The target is a ParB/Sulfiredoxin domain-containing protein from Planctomycetota.

Target sequence: MAAQRKKNKNKSMKLRQKTHQEKKQDRDDCPHCLTGAETYGYLKRAYVYDVDLARKIVSDGREPAELERDDVAYLVNDSKIYKQHVDHVNTQYPGILGHLWGPGDGGTWEHGHVLIDGNHRAARCLRDGLTFSAYLLTEEESEQILKRGAGKDGQVYDRMGKD

Starting binder sequence: QYRLKNEEGKKSMEKIARHYDFFLNQFIAMLESEDSEEGEKDFSEFLIEYFNGFSEEDAKKVVKIFKKEYKKIKKNQ

Modelled complex:
């Protein structure tokens, strides 16, 4: 768990910095304000995380970890932010930080992190000079919640069925 | 891996070939969760966002190759 803070600056985080260039922003209601089953998609949904399951997992009494400001800035810059939703979020609630694996340019299998819950809360914390904390998923828990993507050893997951 | 006519295409294909199974499985997942046109477009955009310097032309070449592989996989099911 302590190693998470020092590894936030590895190649996998750089891998995410070009992404989340999403299609045109929807003109309708903010999607985060609607209830229902929630997933987090990354890199055109090449990775999809089950946020509902993640929230259940982190409700086991574990303590959140405070993230370094530079790491929070990196994570927020890698996400899509709805400006009006930033004003509505409650900054007291921690986010959820998961593990991310994928191919590197040099043929290596690389590791990084992704904020799968709390991106708007993190954005508000940066803007307002507040600290931001997140529950840290383990590597095993991160693989458990992957509906689509790949795990630590290159296992490909595709569980996007109707179930 | 095979040789392409230009260096940009060669470098792009080398990146895909090093992680062939990962990219092929992502292609299949995108095709099967969307209609085939939307899935192909999403995969092309994924490649362009994932790698610096990946062109639309190179992404189309990868899609063409992976479509052939997908047909082989479906034929064997």
């Amino acid at each position: 768990m302590a190693a998470q803070r020092k590894k936030n600056k590895n190649k996998s985080m750089k891998l995410r910095q070009k992404t989340h260039q999403e299609k045109k922003q929807d003109r309708d209601d903010c999607p985060h304000c609607l209830t229902g089953a929630e997933t987090y998609g990354y890199l055109k949904r090449a990775y999809v995380y089950d946020v509902d399951l993640a929230r259940k997992i982190v409700s086991d009494g574990r303590e959140p970890a405070e993230l370094e400001r530079d790491d929070v800035a990196y994570l927020v810059n890698d996400s899509k932010i709805y400006k009006q939703h930033v004003d509505h979020v409650n900054t007291q609630y921690p986010g959820i930080l998961g593990h991310l694996w994928g191919p590197g340019d040099g043929g290596t299998w690389e590791h990084g992190h992704v904020l799968i819950d709390g991106n708007h809360r993190a954005a508000r914390c940066l803007r307002d000079g507040l600290t931001f904390s997140a529950y840290l998923l383990t590597e095993e828990e991160s693989e458990q919640i992957l509906k689509r993507g790949a795990g630590k050893d290159g296992q490909v997951y595709d569980r996007m069925g109707k179930d | 891996q095979y040789r392409l006519k230009n260096e940009e295409g060669k470098k792009s294909m080398e990146k895909i070939a090093r992680h062939y199974d990962f990219f092929l499985n992502q292609f299949i997942a995108m095709l099967e969760s969307e209609d085939s046109e939307e899935g192909e477009k999403d995969f092309s955009e994924f490649l362009i966002e994932y790698f610096n310097g990946f062109s639309e032309e190179d992404a189309k070449k990868v899609v063409k190759i992976f479509k052939k592989e997908y047909k082989k996989i479906k034929k064997n099911q």

All structures and binding changes here come from computer predictions of the interface, not from measurements.

We begin with F22V+N25M+Y50S, taking the starting binder as the baseline, meaning the best design so far. In helix 2, F22 rests against target Y47, P103, W109 and A150, and N25 against target V156. In helix 3, Y50 contacts target L43 and P103 and hydrogen-bonds to the P103 backbone. Following these substitutions, the binder is predicted to bind more weakly. No reliable pose emerges, but exchanging aromatic rings for small side chains plausibly leaves hydrophobic surface uncovered.

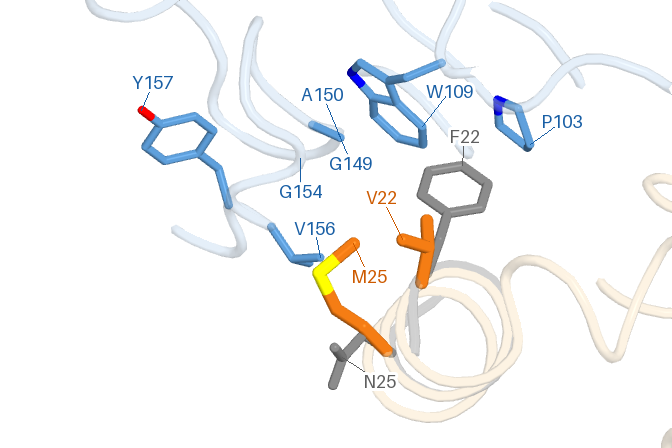
F22V and N25M near target P103, W109, A150 and V156, with old side chains gray, new ones orange and target residues blue. Here and below, any dashes link polar atoms that lie close in one sampled model; the text follows the consensus of the predictions, so the two can differ.

N25E+E49D+Y50A also alters the neighbors of target V156, L43 and P103, along with E49, which lies against target K44 from helix 3. The modelled interaction suffers, again without a dependable pose. Both mutants so far put a small residue at 50, which may need more bulk, though both also change N25.

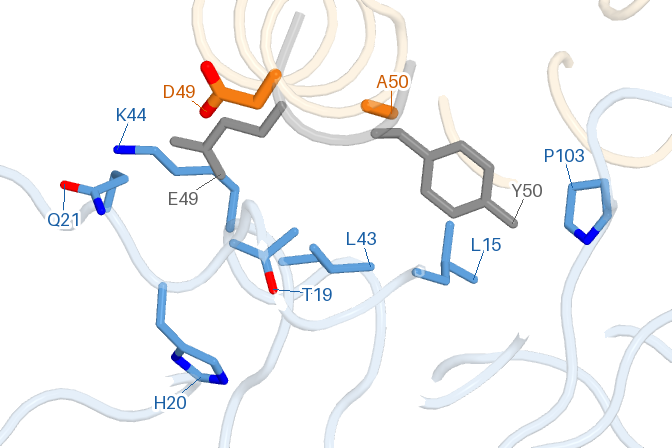
Y50A and E49D overlaid on the baseline pose near target L43, K44 and P103.

S44A+E49L changes helix 3, where binder S44 has no lasting target contact and E49 meets target K44. Predicted affinity goes up, and this mutant becomes the baseline. A44 remains out of contact, while L49 settles against target L43, a natural partner for leucine. Binder M30 and D42 also reach target K44, and Q26 hydrogen-bonds to the target A46 backbone. The gain may come from this repacking or from alanine's preference for helices.

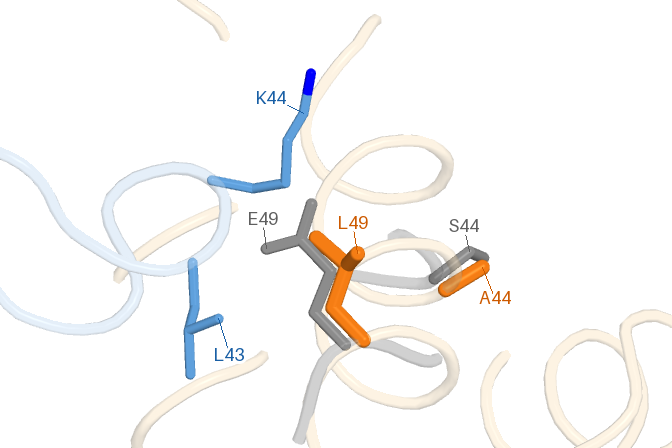
E49L and S44A, with target L43 and K44.

Q26I+Y50L replaces that hydrogen-bonding glutamine in helix 2, and the tyrosine that touches target L43, G102 and P103 and bonds to the P103 backbone. The binder is now expected to bind more strongly, so both substitutions join the baseline. The pose shifts: I26 fits against target A46 and G149, L50 only grazes target L43, and binder R3 and K15 pick up contacts. Isoleucine probably suits the small, nonpolar residues it faces, though its effect is not isolated. Evidently the tyrosine's hydrogen bond is dispensable here.

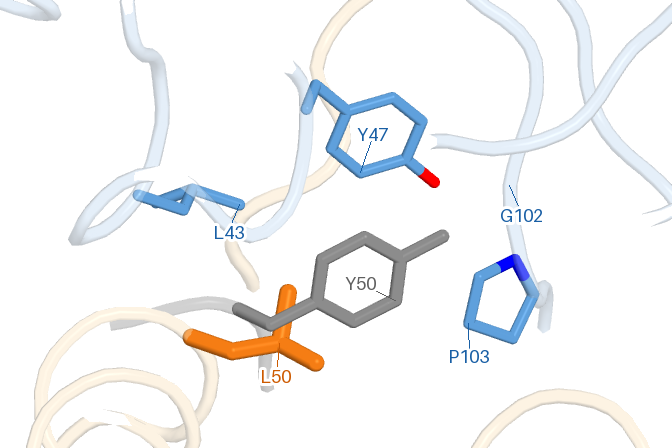
Y50L, with target L43, Y47, G102 and P103.

F22L+N25P+F46W alters F22 in its pocket around target P103 and W109, N25 beside target V156, and helix 3's F46, which covers target L43 and A46. The computed interaction suffers badly, and the binder cannot be placed with confidence. Proline may disrupt helix 2, leucine may underfill the pocket, and tryptophan may be too large.

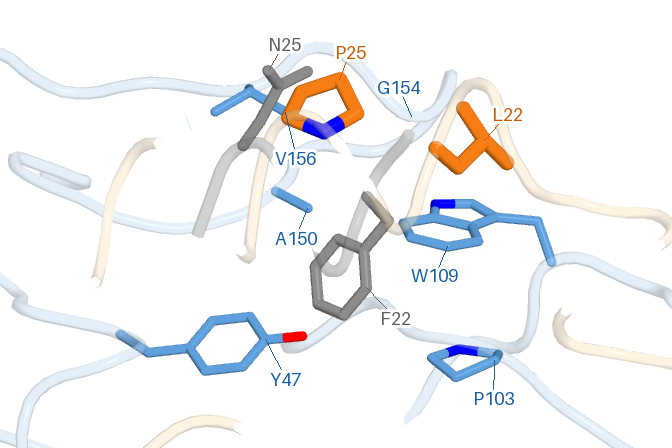
F22L and N25P, with target Y47, P103, W109, A150 and V156.

Y2E+K11L takes us to helix 1, where Y2 touches target G112 and K11 has no regular partner. Predicted affinity is essentially flat, and the baseline stays. Neither new residue holds a contact, and as the pose moves, binder R3 and K15 lose contacts while H19, F22 and L49 gain some. The Y2 contact appears expendable.

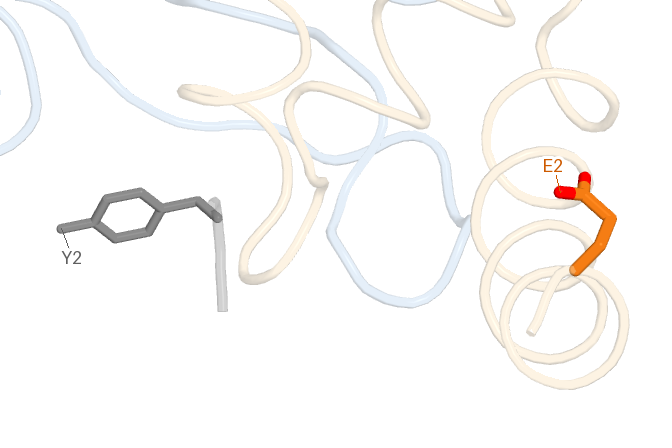
Y2E in the new pose, with no target residue near enough to draw.

L4F+K15E is also in helix 1. L4 sits against target L43, Y47, L100 and G102, while K15 lies along target P103 to D105 and forms a salt bridge with D105. Following the substitutions, the binder is predicted to bind about as strongly as before, so neither is kept. F4 extends to target W101 and P103. E15 brings like charge near target D105 but hydrogen-bonds to the backbone of target G106 and G107, so gains and losses may cancel.

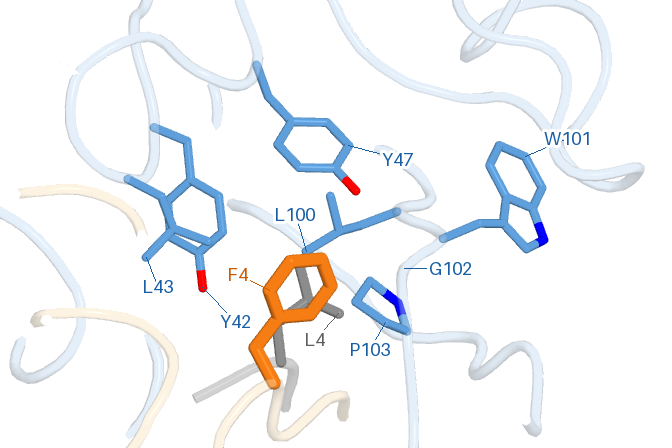
L4F, with target L43, Y47, W101, G102 and P103.

In K5R+F46Y, the original helix 1 lysine touches target L43 and pairs with target D78, and the phenylalanine covers target L43 and A46. The modelled interaction suffers greatly. The pose shifts and R5 loses its hold, while Y46 keeps the same neighbors. The lost salt bridge could be responsible, as could a hydroxyl pushed into a nonpolar site. Even conservative substitutions can be costly.

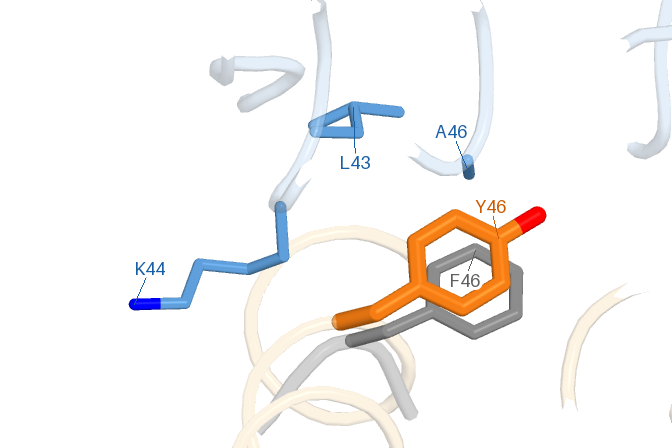
F46Y, with target L43, K44 and A46.

R3E+D42E+E45A changes R3, which rests on target Y74, and the helix 3 acids flanking target K44, of which E45 makes a salt bridge. Predicted affinity drops sharply, with no trustworthy pose. Disturbing the acids around that lysine is one possible cause, and the charge reversal at binder position 3 is another.

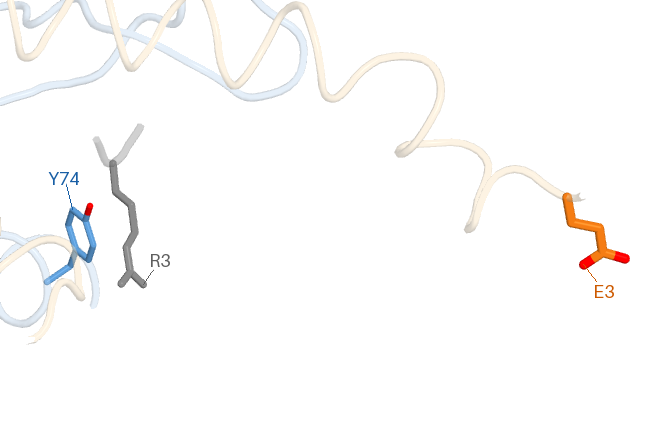
R3E overlaid on the baseline pose, with target Y74.

Y2L+L4V+F23L shrinks Y2 at target G112, L4 at the patch around target L43 and Y47, and helix 2's F23 at target P103. This mutant is expected to bind more weakly. The pose shifts, and none of the new side chains keeps a steady contact, although binder L50 and F51 reach target P103. Aromatic rings stack well on proline, so the loss of F23 is a reasonable suspect.

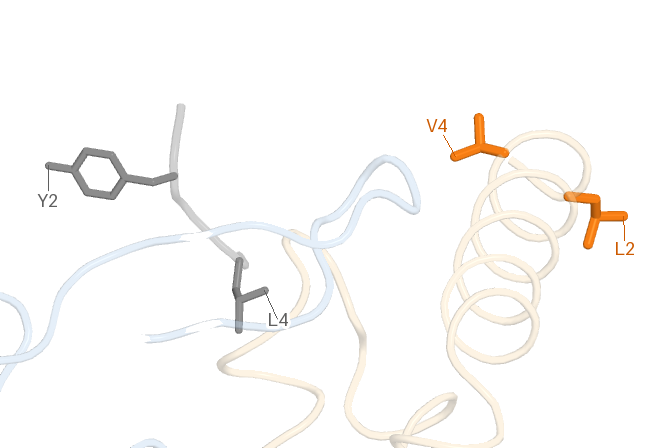
Y2L and L4V in the new pose, with no target residue in drawing range.

L4K+N25K+E32D revisits L4 on its hydrophobic patch and N25 at target V156, and shortens helix 2's E32, which lies near the like-charged target D158. The computed interaction benefits, and the baseline takes all three substitutions. K4 has no stable contact, K25 lies against target V156, and D32 is still near target D158. In the shifted pose, binder H19 bonds to the target G107 backbone, F22 reaches target V156, and M30 reaches target R148. Perhaps releasing the start of helix 1 lets helix 2 seat better, and the added positive charge may suit the nearby target acids. Since L4V also gave up that patch, release alone seems insufficient.

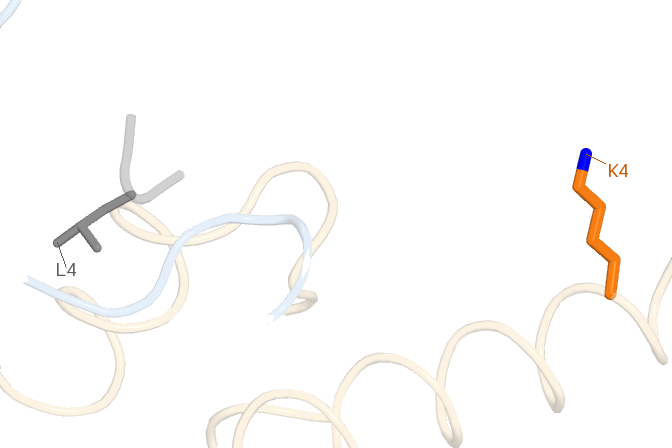
L4K in the new pose, with no target residue close enough to show.

A29Q+E34L changes helix 2's A29, which nestles against target R148 and D158 and hydrogen-bonds to R148 through its own backbone, and E34, a loop residue without a steady contact. Predicted affinity falls steeply, and no credible pose is found. Such a close backbone approach probably leaves little room for glutamine, though E34L may contribute.

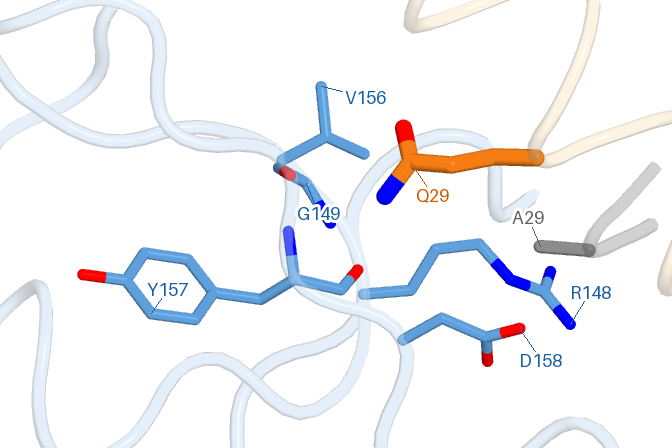
A29Q overlaid on the baseline pose, with target R148, G149, V156 and D158.

In H19F+L49E, the original loop histidine touches target P103, G107 and W109 and bonds to the G107 backbone, while the leucine spans target L43 and K44. Following the substitutions, predicted binding is about as strong as before, and the baseline stands. F19 loses the hydrogen bond but adds contact with target T108. E49 takes over a salt bridge to target K44 as binder D42 loses its own. These look like even trades.

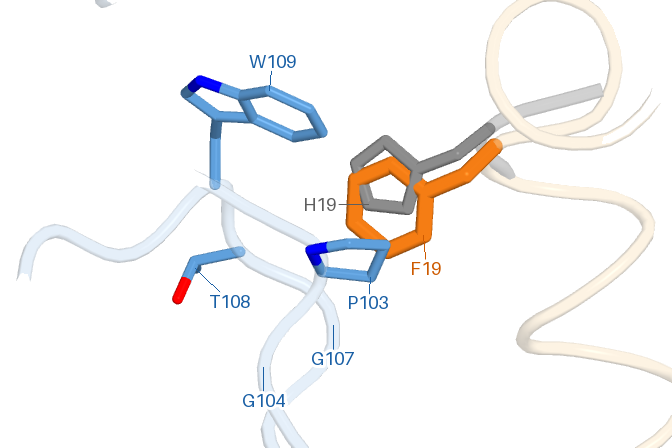
H19F, with target P103, G107, T108 and W109.

A29G+M30E removes the methyl group against target R148 and D158 and replaces the helix 2 methionine lying on target A46 and R148. The modelled interaction suffers severely. The pose moves, G29 keeps only its backbone bond, and E30 bonds to the target A46 backbone while still touching target R148. That new bond probably cannot repay the lost nonpolar packing, the partial burial of a charge, or glycine's cost to the helix.

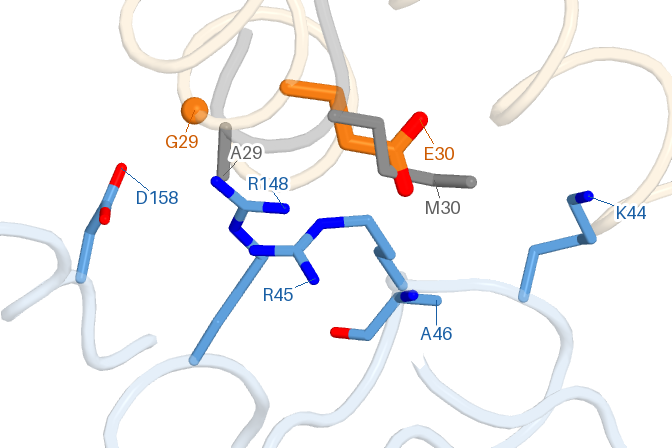
M30E and A29G, with target K44, A46, R148 and D158.

N6E+L49E pairs a change at N6, a helix 1 residue with no regular target contact, with another at the leucine on target L43 and K44. Predicted affinity hardly moves, and neither substitution is adopted. E6 stays free, E49 merely brushes target R5, L43 and K44, and binder D42 again loses its salt bridge. Although L49 arrived in an improved mutant, it does not seem essential in this baseline.

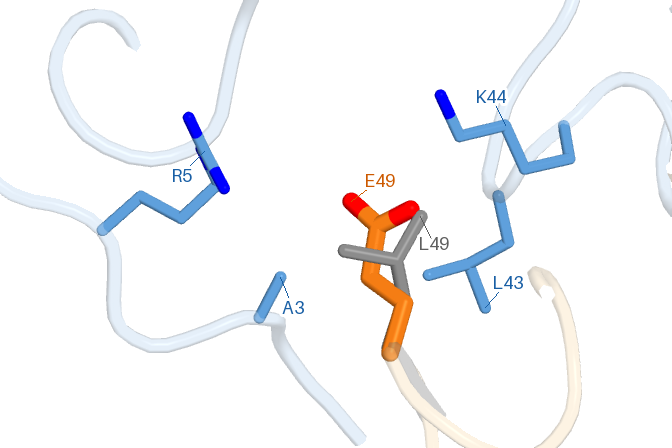
L49E, with target R5, L43 and K44.

F22Y+E45D adds a hydroxyl to the ring enclosed by target P103, W109, A150 and V156, and shortens an acid touching target K44. The binder is expected to bind roughly as before, leaving the baseline unchanged. Y22 stays in the pocket and hydrogen-bonds to target Y47, and D45 forms a salt bridge with target K44, while binder N52 loses a bond to target D105. The pocket apparently accepts either ring, perhaps because the hydroxyl finds a partner.

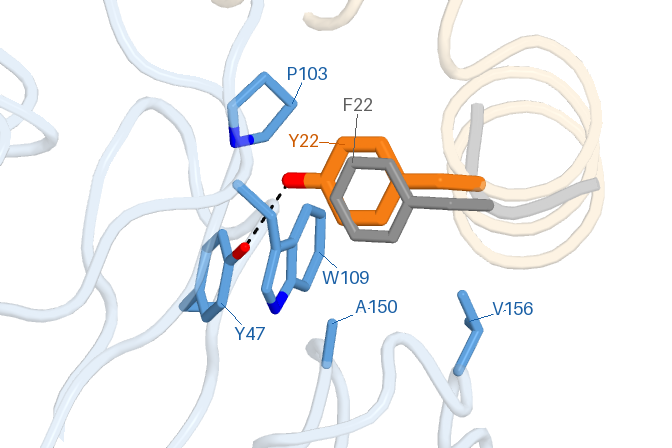
F22Y, with target Y47, P103, W109, A150 and V156.

R18W+F23W+F46K replaces helix 1's R18 at target G107, F23 at target P103, and F46 at target L43 and A46. The computed interaction suffers heavily and yields no convincing pose. The tryptophans may crowd the interface, and lysine is a poor match for a nonpolar patch. Every mutant altering F46 has fared much worse, though always with other substitutions present.

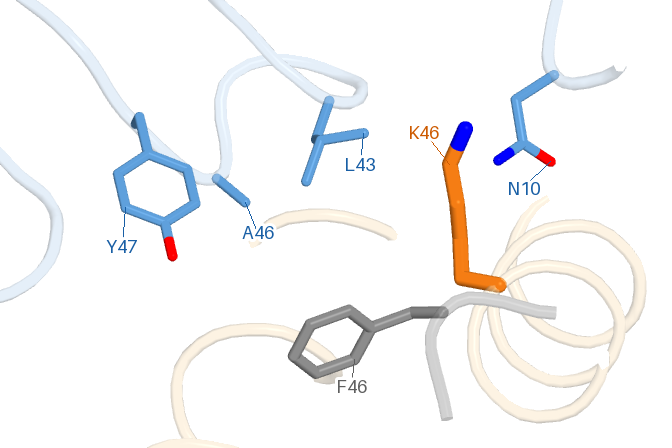
F46K, with target L43, A46 and Y47.

I26E+D32E+L49E puts glutamate in place of I26 on target A46 and G149, D32 near target D158, and L49 on target L43 and K44. Predicted affinity is far lower. The pose shifts, with E26 still touching target A46, E32 out of contact, and E49 pairing with target K80. Binder A29 loses its backbone bond to target R148, and M30 loses contact with that arginine. Since E32 and E49 have each been tolerated before, the charge at 26 is the likeliest cause.

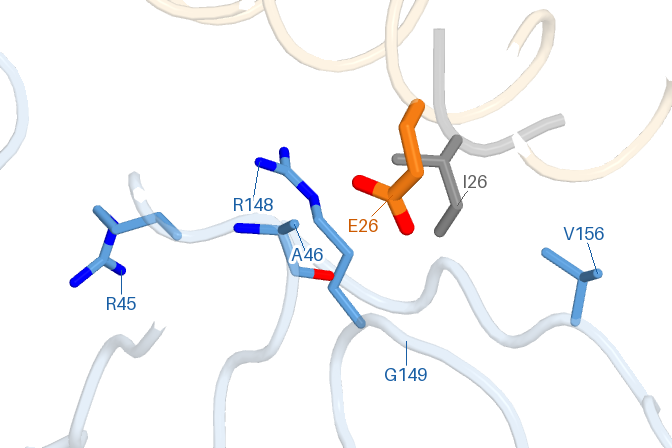
I26E, with target A46, R148, G149 and V156.

F22L+N52D changes the ring in the pocket of target P103, W109, A150 and V156, and the loop asparagine that hydrogen-bonds to target D105 through both backbone and side chain. Following these substitutions, the binder is predicted to bind much more weakly. L22 no longer reaches target A150. D52 keeps only the backbone bond and sets a negative charge beside target D105, which also loses its salt bridge with binder K15. An underfilled pocket and charge repulsion may both matter.

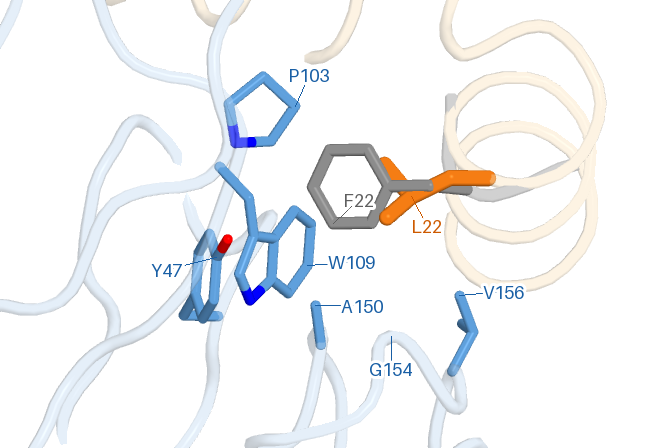
F22L, with target Y47, P103, W109, A150 and V156.

The best design overall is therefore the baseline carrying L4K+N25K+Q26I+E32D+S44A+E49L+Y50L. It has a confidently modelled interface and is predicted to bind far better than the starting binder.

Final binder sequence: QYRKKNEEGKKSMEKIARHYDFFLKIFIAMLDSEDSEEGEKDFAEFLILLFNGFSEEDAKKVVKIFKKEYKKIKKNQ

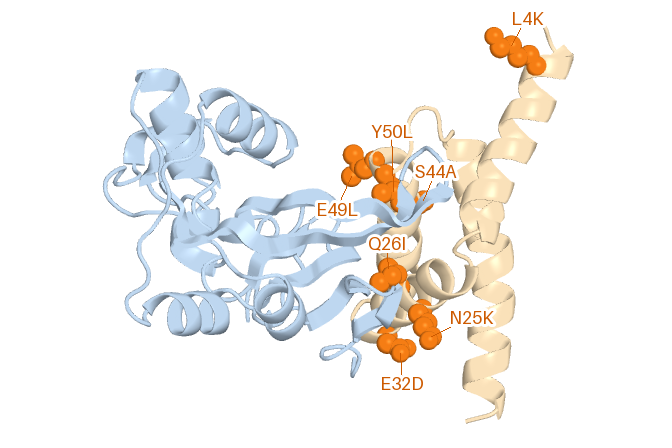
The whole final complex, with the target pale blue, the binder pale orange, and side chains that differ from the start as orange spheres.

For this target, the predictions favor a nonpolar interface built mainly from binder helices 2 and 3, with the caveat that every substitution was tested in combination. Position 22 favors phenylalanine or tyrosine in the pocket around target P103, W109 and A150, and phenylalanine at 23 and a ring at 19 help cover that proline. Target L43 and A46 are best met by phenylalanine at 46, with isoleucine at 26 and methionine at 30 also on A46. Position 29 favors alanine, close against target R148, and leucine serves at 50.

Around that core, the predictions favor lysine at 25 along target V156, acids at 42 and 45 near target K44, and asparagine at 52 beside target D105. Position 49 accepts leucine or glutamate, and contacts from the start of helix 1 appear optional. They argue against smaller aliphatic residues at 22 or 23, replacing F46, resizing A29, very small residues at 50, proline within helix 2, and negative charge at 26, 30 or 52.